# Interface changes in a nanobody designed against a Rhizobiaceae toxin

The target was a toxin from a Rhizobiaceae bacterium.

Target sequence: MARYRLSRIADQKIESIYEYSILRFGEAQADSYFLGLHDLFELLASNPLMGQEEPELGDGIRRFLYEAHIVFYRPMSDGVLILDLKGVRQR

Starting nanobody, numbered sequentially along the chain: QVQLVESGGGLVQPGGSLRLSCVDSRSIFRFSTQNWYRQAPGKERELVAALTIRGSTDYADSVKGRFTISRDNAKNTVYLQMRDLKPEDTAVYYCNLEILRDDGDDPWGQGTQVTVSS

In silico complex, binder last:
């Protein structure tokens, strides 16, 4: 049973992304984006090596582009740990 | 810290209905599976109903057809509609979120008492 887990940072970022998306695009689009993130996290959990290695951030850390965000994660024995999300054009 | 507040419990006659509510203070509560559990005196806590992120539902056999779990994402609220209540449904009912955090336990509410008695 491959599963994803969220770091504290990733959890807080997802909440911020969701709140921003509601204000900017409305609830329907925010929900669709959120469900897409959930589907991606499950896909990464089942395919931990599909993201690109990011050695400057540490051993085992990988990245995967999803829409407007880059997902940073680490493979685990039973899935993945989602470490952070950053906007493609962040600040 | 997630805070869950249950309400809607009370005393009801057999065959009656109640709707339990559980309000979460966080806007991302829908990024979790929402559960209702119950615990009768002297018994282990048991899963009653679950609602997944994608909206799938699951129910304990003892409540199928009588209980319905639902949610209102705009109000950060999950509901348990209970119909055709029976004395064996008497318990403290708890809501719970399955937050998939690597550093913490899933949050629980304080519970709401449901008593089914004539």
């Amino acid at each position: 049973m491959a599963r994803y887990r969220l770091s504290r940072i990733a959890d807080q970022k997802i909440e911020s992304i969701y709140e921003y998306s509601i204000l900017r695009f409305g609830e329907a689009q925010a929900d669709s984006y959120f469900l897409g993130l959930h589907d991606l996290f499950e896909l990464l959990a089942s395919n931990p090596l599909m993201g690109q290695e990011e050695p400057e951030l540490g051993d085992g850390i990988r990245r995967f582009l999803y829409e407007a965000h880059i997902v940073f994660y680490r493979p685990m024995s039973d899935g993945v740990l989602i470490l952070d999300l950053k906007g493609v054009r962040q600040r | 810290q997630v805070q869950l507040v249950e309400s809607g419990g009370g005393l009801v006659q057999p065959g009656g209905s109640l709707r339990l509510s559980c309000v979460d203070s966080r806007s991302i509560f829908r990024f979790s599976t929402q559960n209702w559990y119950r615990q009768a005196p002297g018994k282990e806590r048991e899963l009653v109903a679950a609602l997944t992120i994608r909206g799938s539902t699951d129910y304990a056999d003892s409540v199928k057809g009588r209980f319905t779990i639902s949610r209102d994402n705009a109000k950060n609220t999950v509901y348990l509609q209970m119909r055709d209540l029976k004395p064996e449904d008497t318990a403290v009912y708890y809501c719970n979120l399955e937050i998939l955090r690597d550093d913490g336990d899933d949050p629980w509410g304080q519970g709401t008492q449901v008593t089914v008695s004539s």

All structures and binding outcomes were computed rather than measured.

## 1. R54E

The change R54E replaced binder Arg54 in CDR2, which lay against target Leu35 and formed a salt bridge with Asp39. The predicted outcome for binding was a steep decline, and the starting design was kept. No reliable pose emerged, but glutamate probably turned the attraction to Asp39 into repulsion.

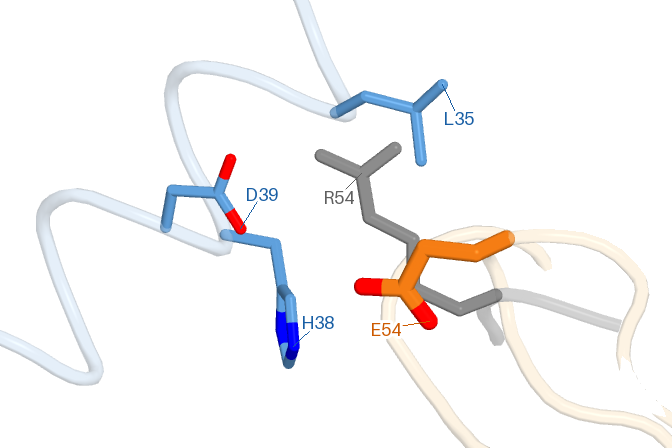
R54E near target Leu35, His38 and Asp39, with the old side chain gray, the new one orange and target residues blue. These views use one predicted model apiece and draw its polar contacts as dashes; some don't hold up in repeat predictions, and the text doesn't count them.

## 2. R101T

Binder Arg101 in CDR3 touched target Leu6 and the like-charged Arg8, and paired with Asp11. R101T was predicted to disfavor binding strongly and was dropped. The mutant could not be placed with confidence, perhaps because short, neutral threonine cannot form that salt bridge.

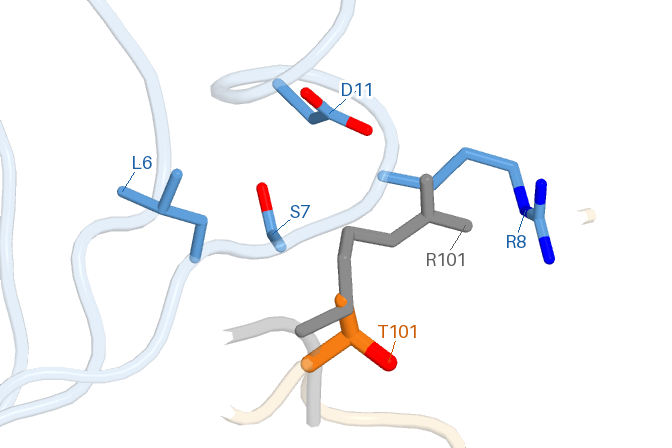
R101T near target Leu6, Arg8 and Asp11.

## 3. F31N

Binder Phe31 in CDR1 sat among target Tyr4, Leu6, Ile14, Phe34, His38 and Phe41. Under F31N, predicted binding was far better, and this mutant became the best design so far.

Asn31 still touched Leu6, Ile14 and His38, and added hydrogen bonds to Asp11 and His38. Binder Ile53, Ala74 and Leu100 gained packing against target Phe34, Glu27 and Leu6, respectively. Although the site was largely hydrophobic, the small amide probably satisfied its polar groups and let neighboring loops settle closer.

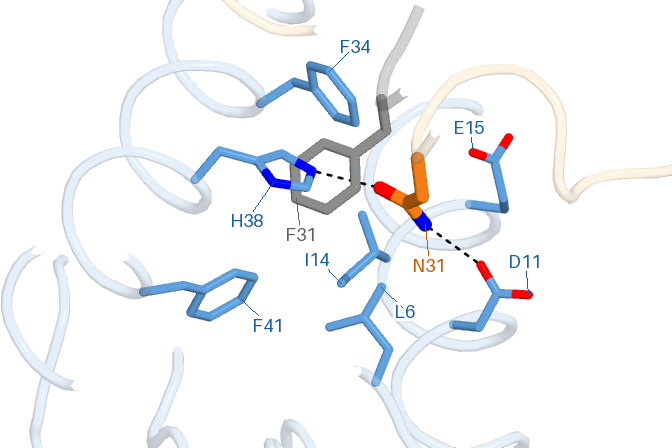
F31N among target Leu6, Asp11, Ile14, Phe34 and His38.

## 4. R101M

Binder Arg101 now contacted target Arg8, paired with Asp11 and made a backbone hydrogen bond to Arg5. Relative to the best design so far, R101M sharply lowered predicted affinity and was discarded. No dependable pose was found. Methionine is long but uncharged, suggesting that reach alone could not replace arginine's positive tip.

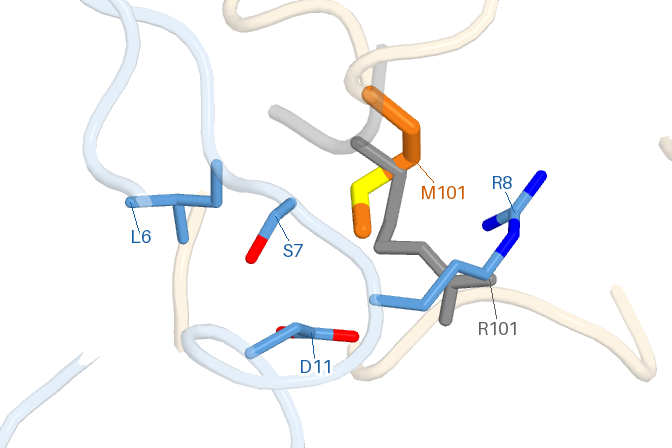
R101M beside target Leu6, Arg8 and Asp11.

## 5. R30I and D102T

R30I replaced binder Arg30 in CDR1, which paired with target Glu15 and rested on Tyr18 and Phe34. D102T replaced binder Asp102 in CDR3, which touched target Leu81 and shared a main-chain hydrogen bond with Leu6. In silico, the pair looked like a downgrade and was not kept.

Ile30 met target Ile14, Tyr18 and Phe34 and made a backbone hydrogen bond to His38. Thr102 kept the Leu6 bond but touched Arg5 instead of Leu81. Binder Asn31 lost packing against His38, as did Ile53 against Phe34. The missing Glu15 salt bridge may have mattered, although neither change was tested alone.

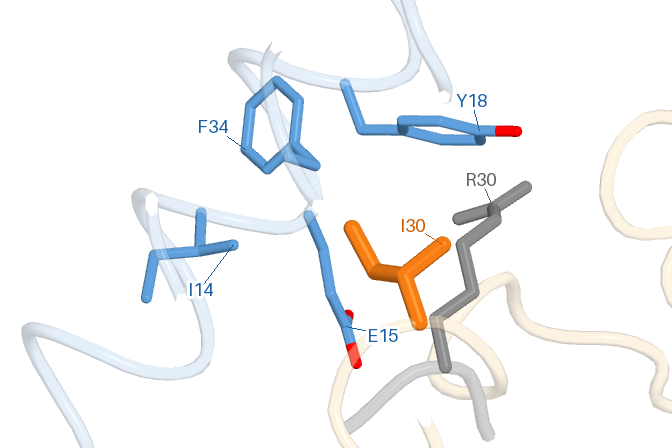
R30I near target Ile14, Glu15, Tyr18 and Phe34.

## 6. I53V and D102V

I53V shortened binder Ile53 in CDR2, which touched target Phe34 and His38, while D102V replaced the aspartate beside target Leu6 and Leu81. The prediction was enhanced binding, and both changes were carried forward.

Both valines preserved the earlier contacts, and Val102 added packing against target Arg5. Valine is nonpolar and favors an extended backbone, which may suit these strand residues, but the gain could not be assigned to either change.

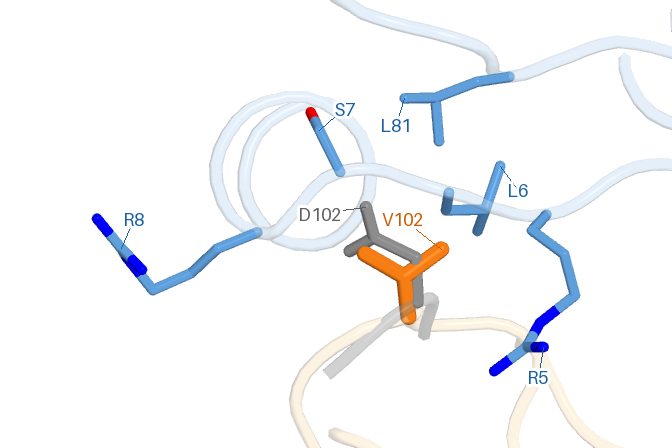
D102V alongside target Arg5, Leu6 and Leu81.

## 7. F29L and R30A

F29L and R30A were made together in CDR1. Binder Phe29 had no stable target contact, whereas Arg30 now paired with target Glu15 and Glu19 and lay on Tyr18 and Phe34. The computed outcome was a large decline in binding, and both were dropped.

The pose was unresolved. Alanine presumably gave up the salt bridges and much of the packing, though Leu29 might also have disturbed the loop.

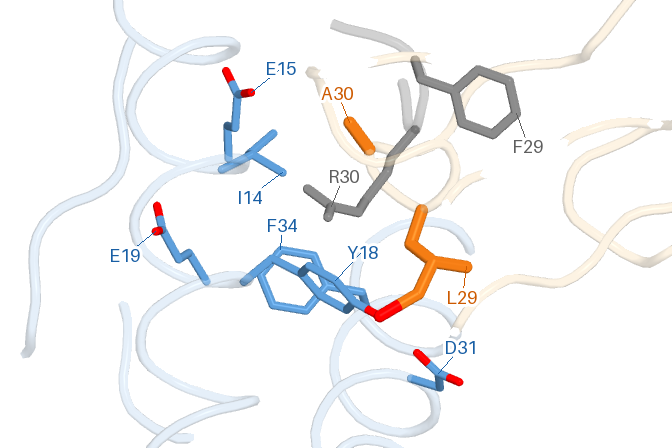
F29L and R30A with target Glu15, Tyr18, Glu19 and Phe34.

## 8. R30W

R30W put a bulky ring in place of the binder arginine that spanned target Glu15, Glu19, Tyr18 and Phe34. It strongly disfavored modelled binding and was rejected. No trustworthy pose resulted. Despite the aromatic neighbors, this position probably needed a flexible, positive side chain.

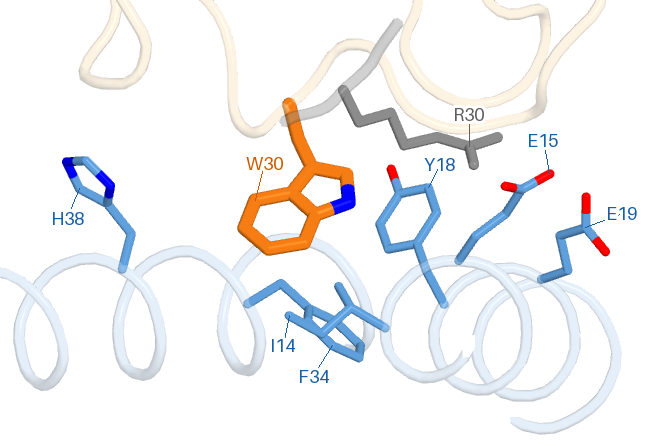
R30W near target Glu15, Tyr18, Glu19 and Phe34.

## 9. R101D

R101D reversed the charge of binder Arg101, which contacted target Arg5 and Arg8 and paired with Asp11. Under this change, predicted binding was far worse, so arginine stayed.

Asp101 made no lasting contact, and the binder shifted. Its Asn31 lost packing against target Leu6 and the His38 hydrogen bond, while bonding to the Asp11 backbone. Binder Glu98 paired with target Arg3, but binder Arg26 approached the like-charged Arg8. Losing the attraction to Asp11 was again a plausible cause, here compounded by repulsion.

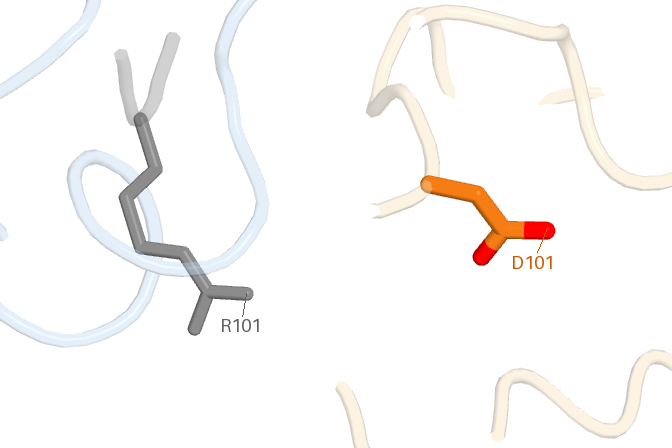
R101D, with the old binder laid onto the new pose.

## 10. L100F

Binder Leu100 in CDR3 lay against target Tyr4 and Leu6, with backbone hydrogen bonds to Arg5 and Leu6. Against the best design so far, L100F lowered predicted affinity and was set aside. Phe100 kept the packing and reached target His38, but lost the Arg5 bond. The larger ring may have strained the fit along the target strand.

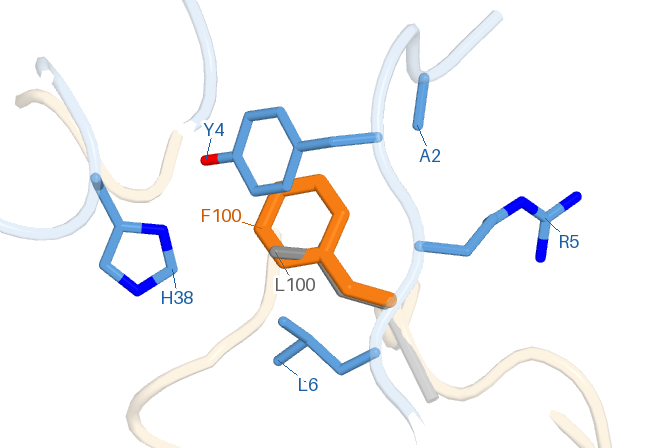
L100F beside target Tyr4, Arg5, Leu6 and His38.

## 11. N31E and L100K

N31E replaced binder Asn31, which touched target Leu6 and hydrogen-bonded to Asp11 and His38. L100K replaced the leucine along target Tyr4, Arg5 and Leu6. Checked computationally, the mutant looked like a major downgrade and was discarded.

Its placement was uncertain. Glutamate may have repelled Asp11, and lysine may have suited the nonpolar patch poorly, but this mutant could not separate the effects.

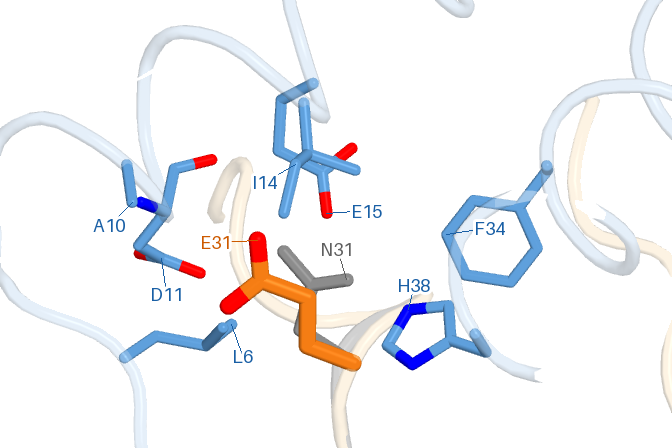
N31E laid onto the earlier design's pose, near target Leu6, Asp11 and His38.

## 12. S27Q

S27Q lengthened binder Ser27 in CDR1, which only grazed target Glu15. The prediction was essentially unchanged binding, and serine was retained. Gln27 found no steady partner, although binder Ile28 gained packing against Glu15 and Arg30 a backbone hydrogen bond to it. The side chain was probably too peripheral to matter much.

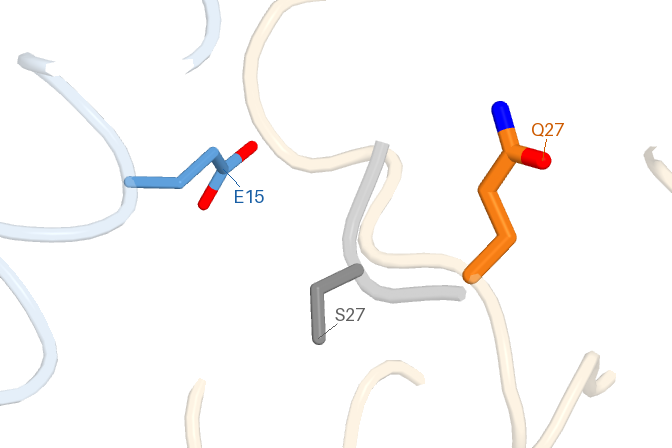
S27Q near target Glu15.

## 13. V53S

The change V53S replaced binder Val53, which rested against target Phe34 and His38. The expected outcome for binding was a large decline, and valine stayed. Ser53 merely brushed target Leu35. A small polar group probably could not cover the two rings as valine and isoleucine had.

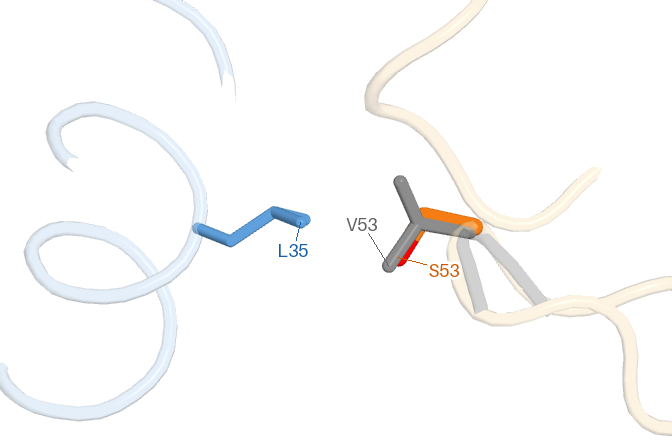
V53S near target Leu35, with the old binder laid onto the new pose.

## 14. R30K

Binder Arg30 formed salt bridges with target Glu15 and Glu19 and touched Tyr18 and Phe34. R30K was predicted to favor binding and was carried forward.

Lys30 kept all these partners except Glu19. Binder Ser27 gained contact with target Asp11, and Asn31 gained a hydrogen bond to that residue's backbone. The slimmer cation may have let CDR1 sit closer to the helix while preserving the Glu15 pairing.

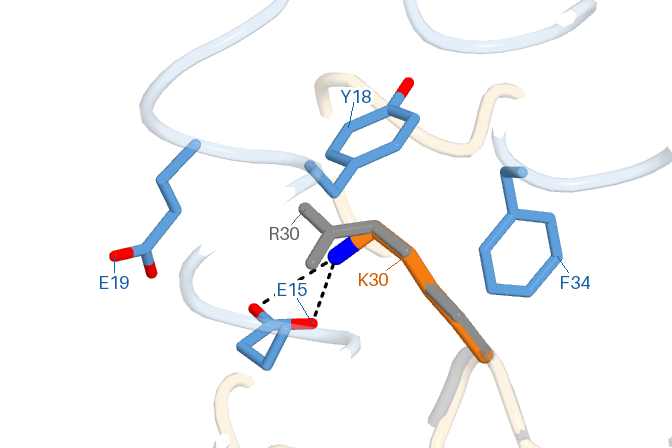
R30K among target Glu15, Tyr18, Glu19 and Phe34.

## 15. L100K

L100K, now alone, replaced the binder leucine that touched target Tyr4 and Leu6 and hydrogen-bonded to Arg5 and Leu6. Under this change, computed binding was far worse, and leucine was kept.

Lys100 retained those contacts, so they did not explain the result, although binder Ser27 and Asn31 lost some interactions with target Asp11. Partly burying a charge may have been costly.

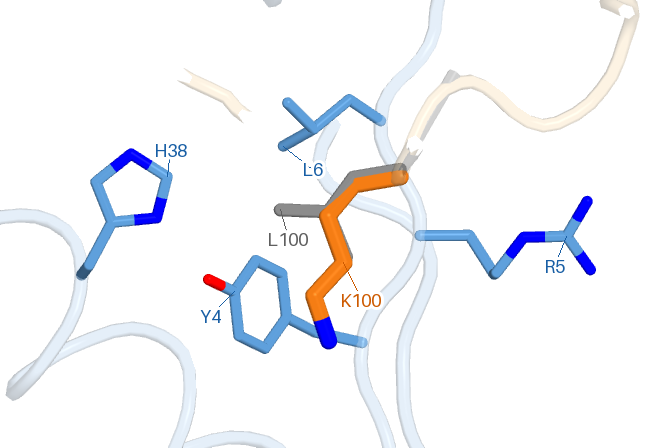
L100K alongside target Tyr4, Arg5 and Leu6.

## 16. I99R

Binder Ile99 in CDR3 made only glancing contact with target Arg5. With the best design so far as the baseline, I99R greatly lowered predicted affinity and was rejected. No reliable pose was available to explain this. Repulsion from Arg5 or a distorted CDR3 could have contributed.

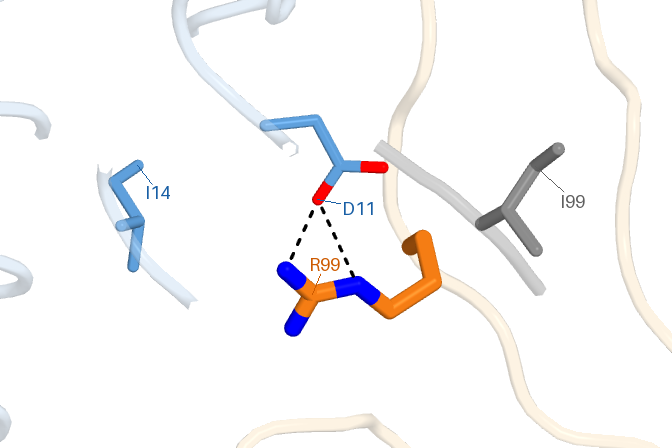
I99R with target Asp11 and Ile14.

## The final design and what the predictions favored

The best design overall was mutant 14, carrying R30K, F31N, I53V and D102V. Its interface was modelled with confidence, and its predicted binding was far better than that of the starting design.

Final sequence: QVQLVESGGGLVQPGGSLRLSCVDSRSIFKNSTQNWYRQAPGKERELVAALTVRGSTDYADSVKGRFTISRDNAKNTVYLQMRDLKPEDTAVYYCNLEILRVDGDDPWGQGTQVTVSS

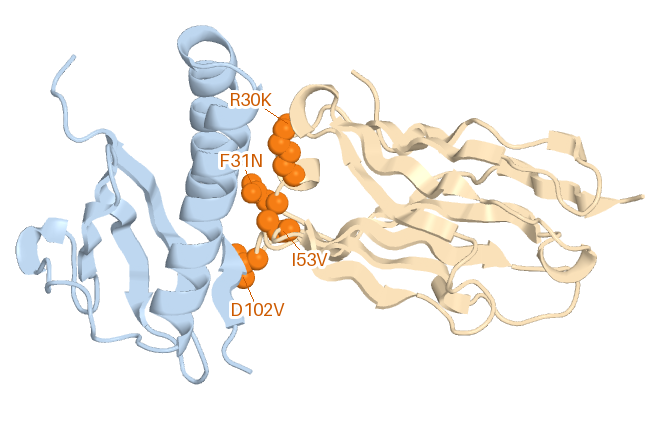
The final complex, with the target pale blue, the binder pale orange and side chains that differ from the start as orange spheres.

Along the target's helices, the predictions favored positive binder side chains facing acidic residues: Lys30 at Glu15, Arg54 at Asp39 and Arg101 near Asp11, although the last pair touched without a salt bridge in the final model. They also favored a small, neutral hydrogen-bonding residue at binder position 31 and a compact hydrophobic one at 53.

Along the target's strand, they favored leucine at binder position 100 and accommodated valine at 102, both bonded to the Leu6 backbone. The changes to avoid, by these predictions, were loss of positive charge at 30, 54 or 101, an aromatic ring at 30, 31 or 100, a small polar residue at 53, and positive charge at 99 or 100.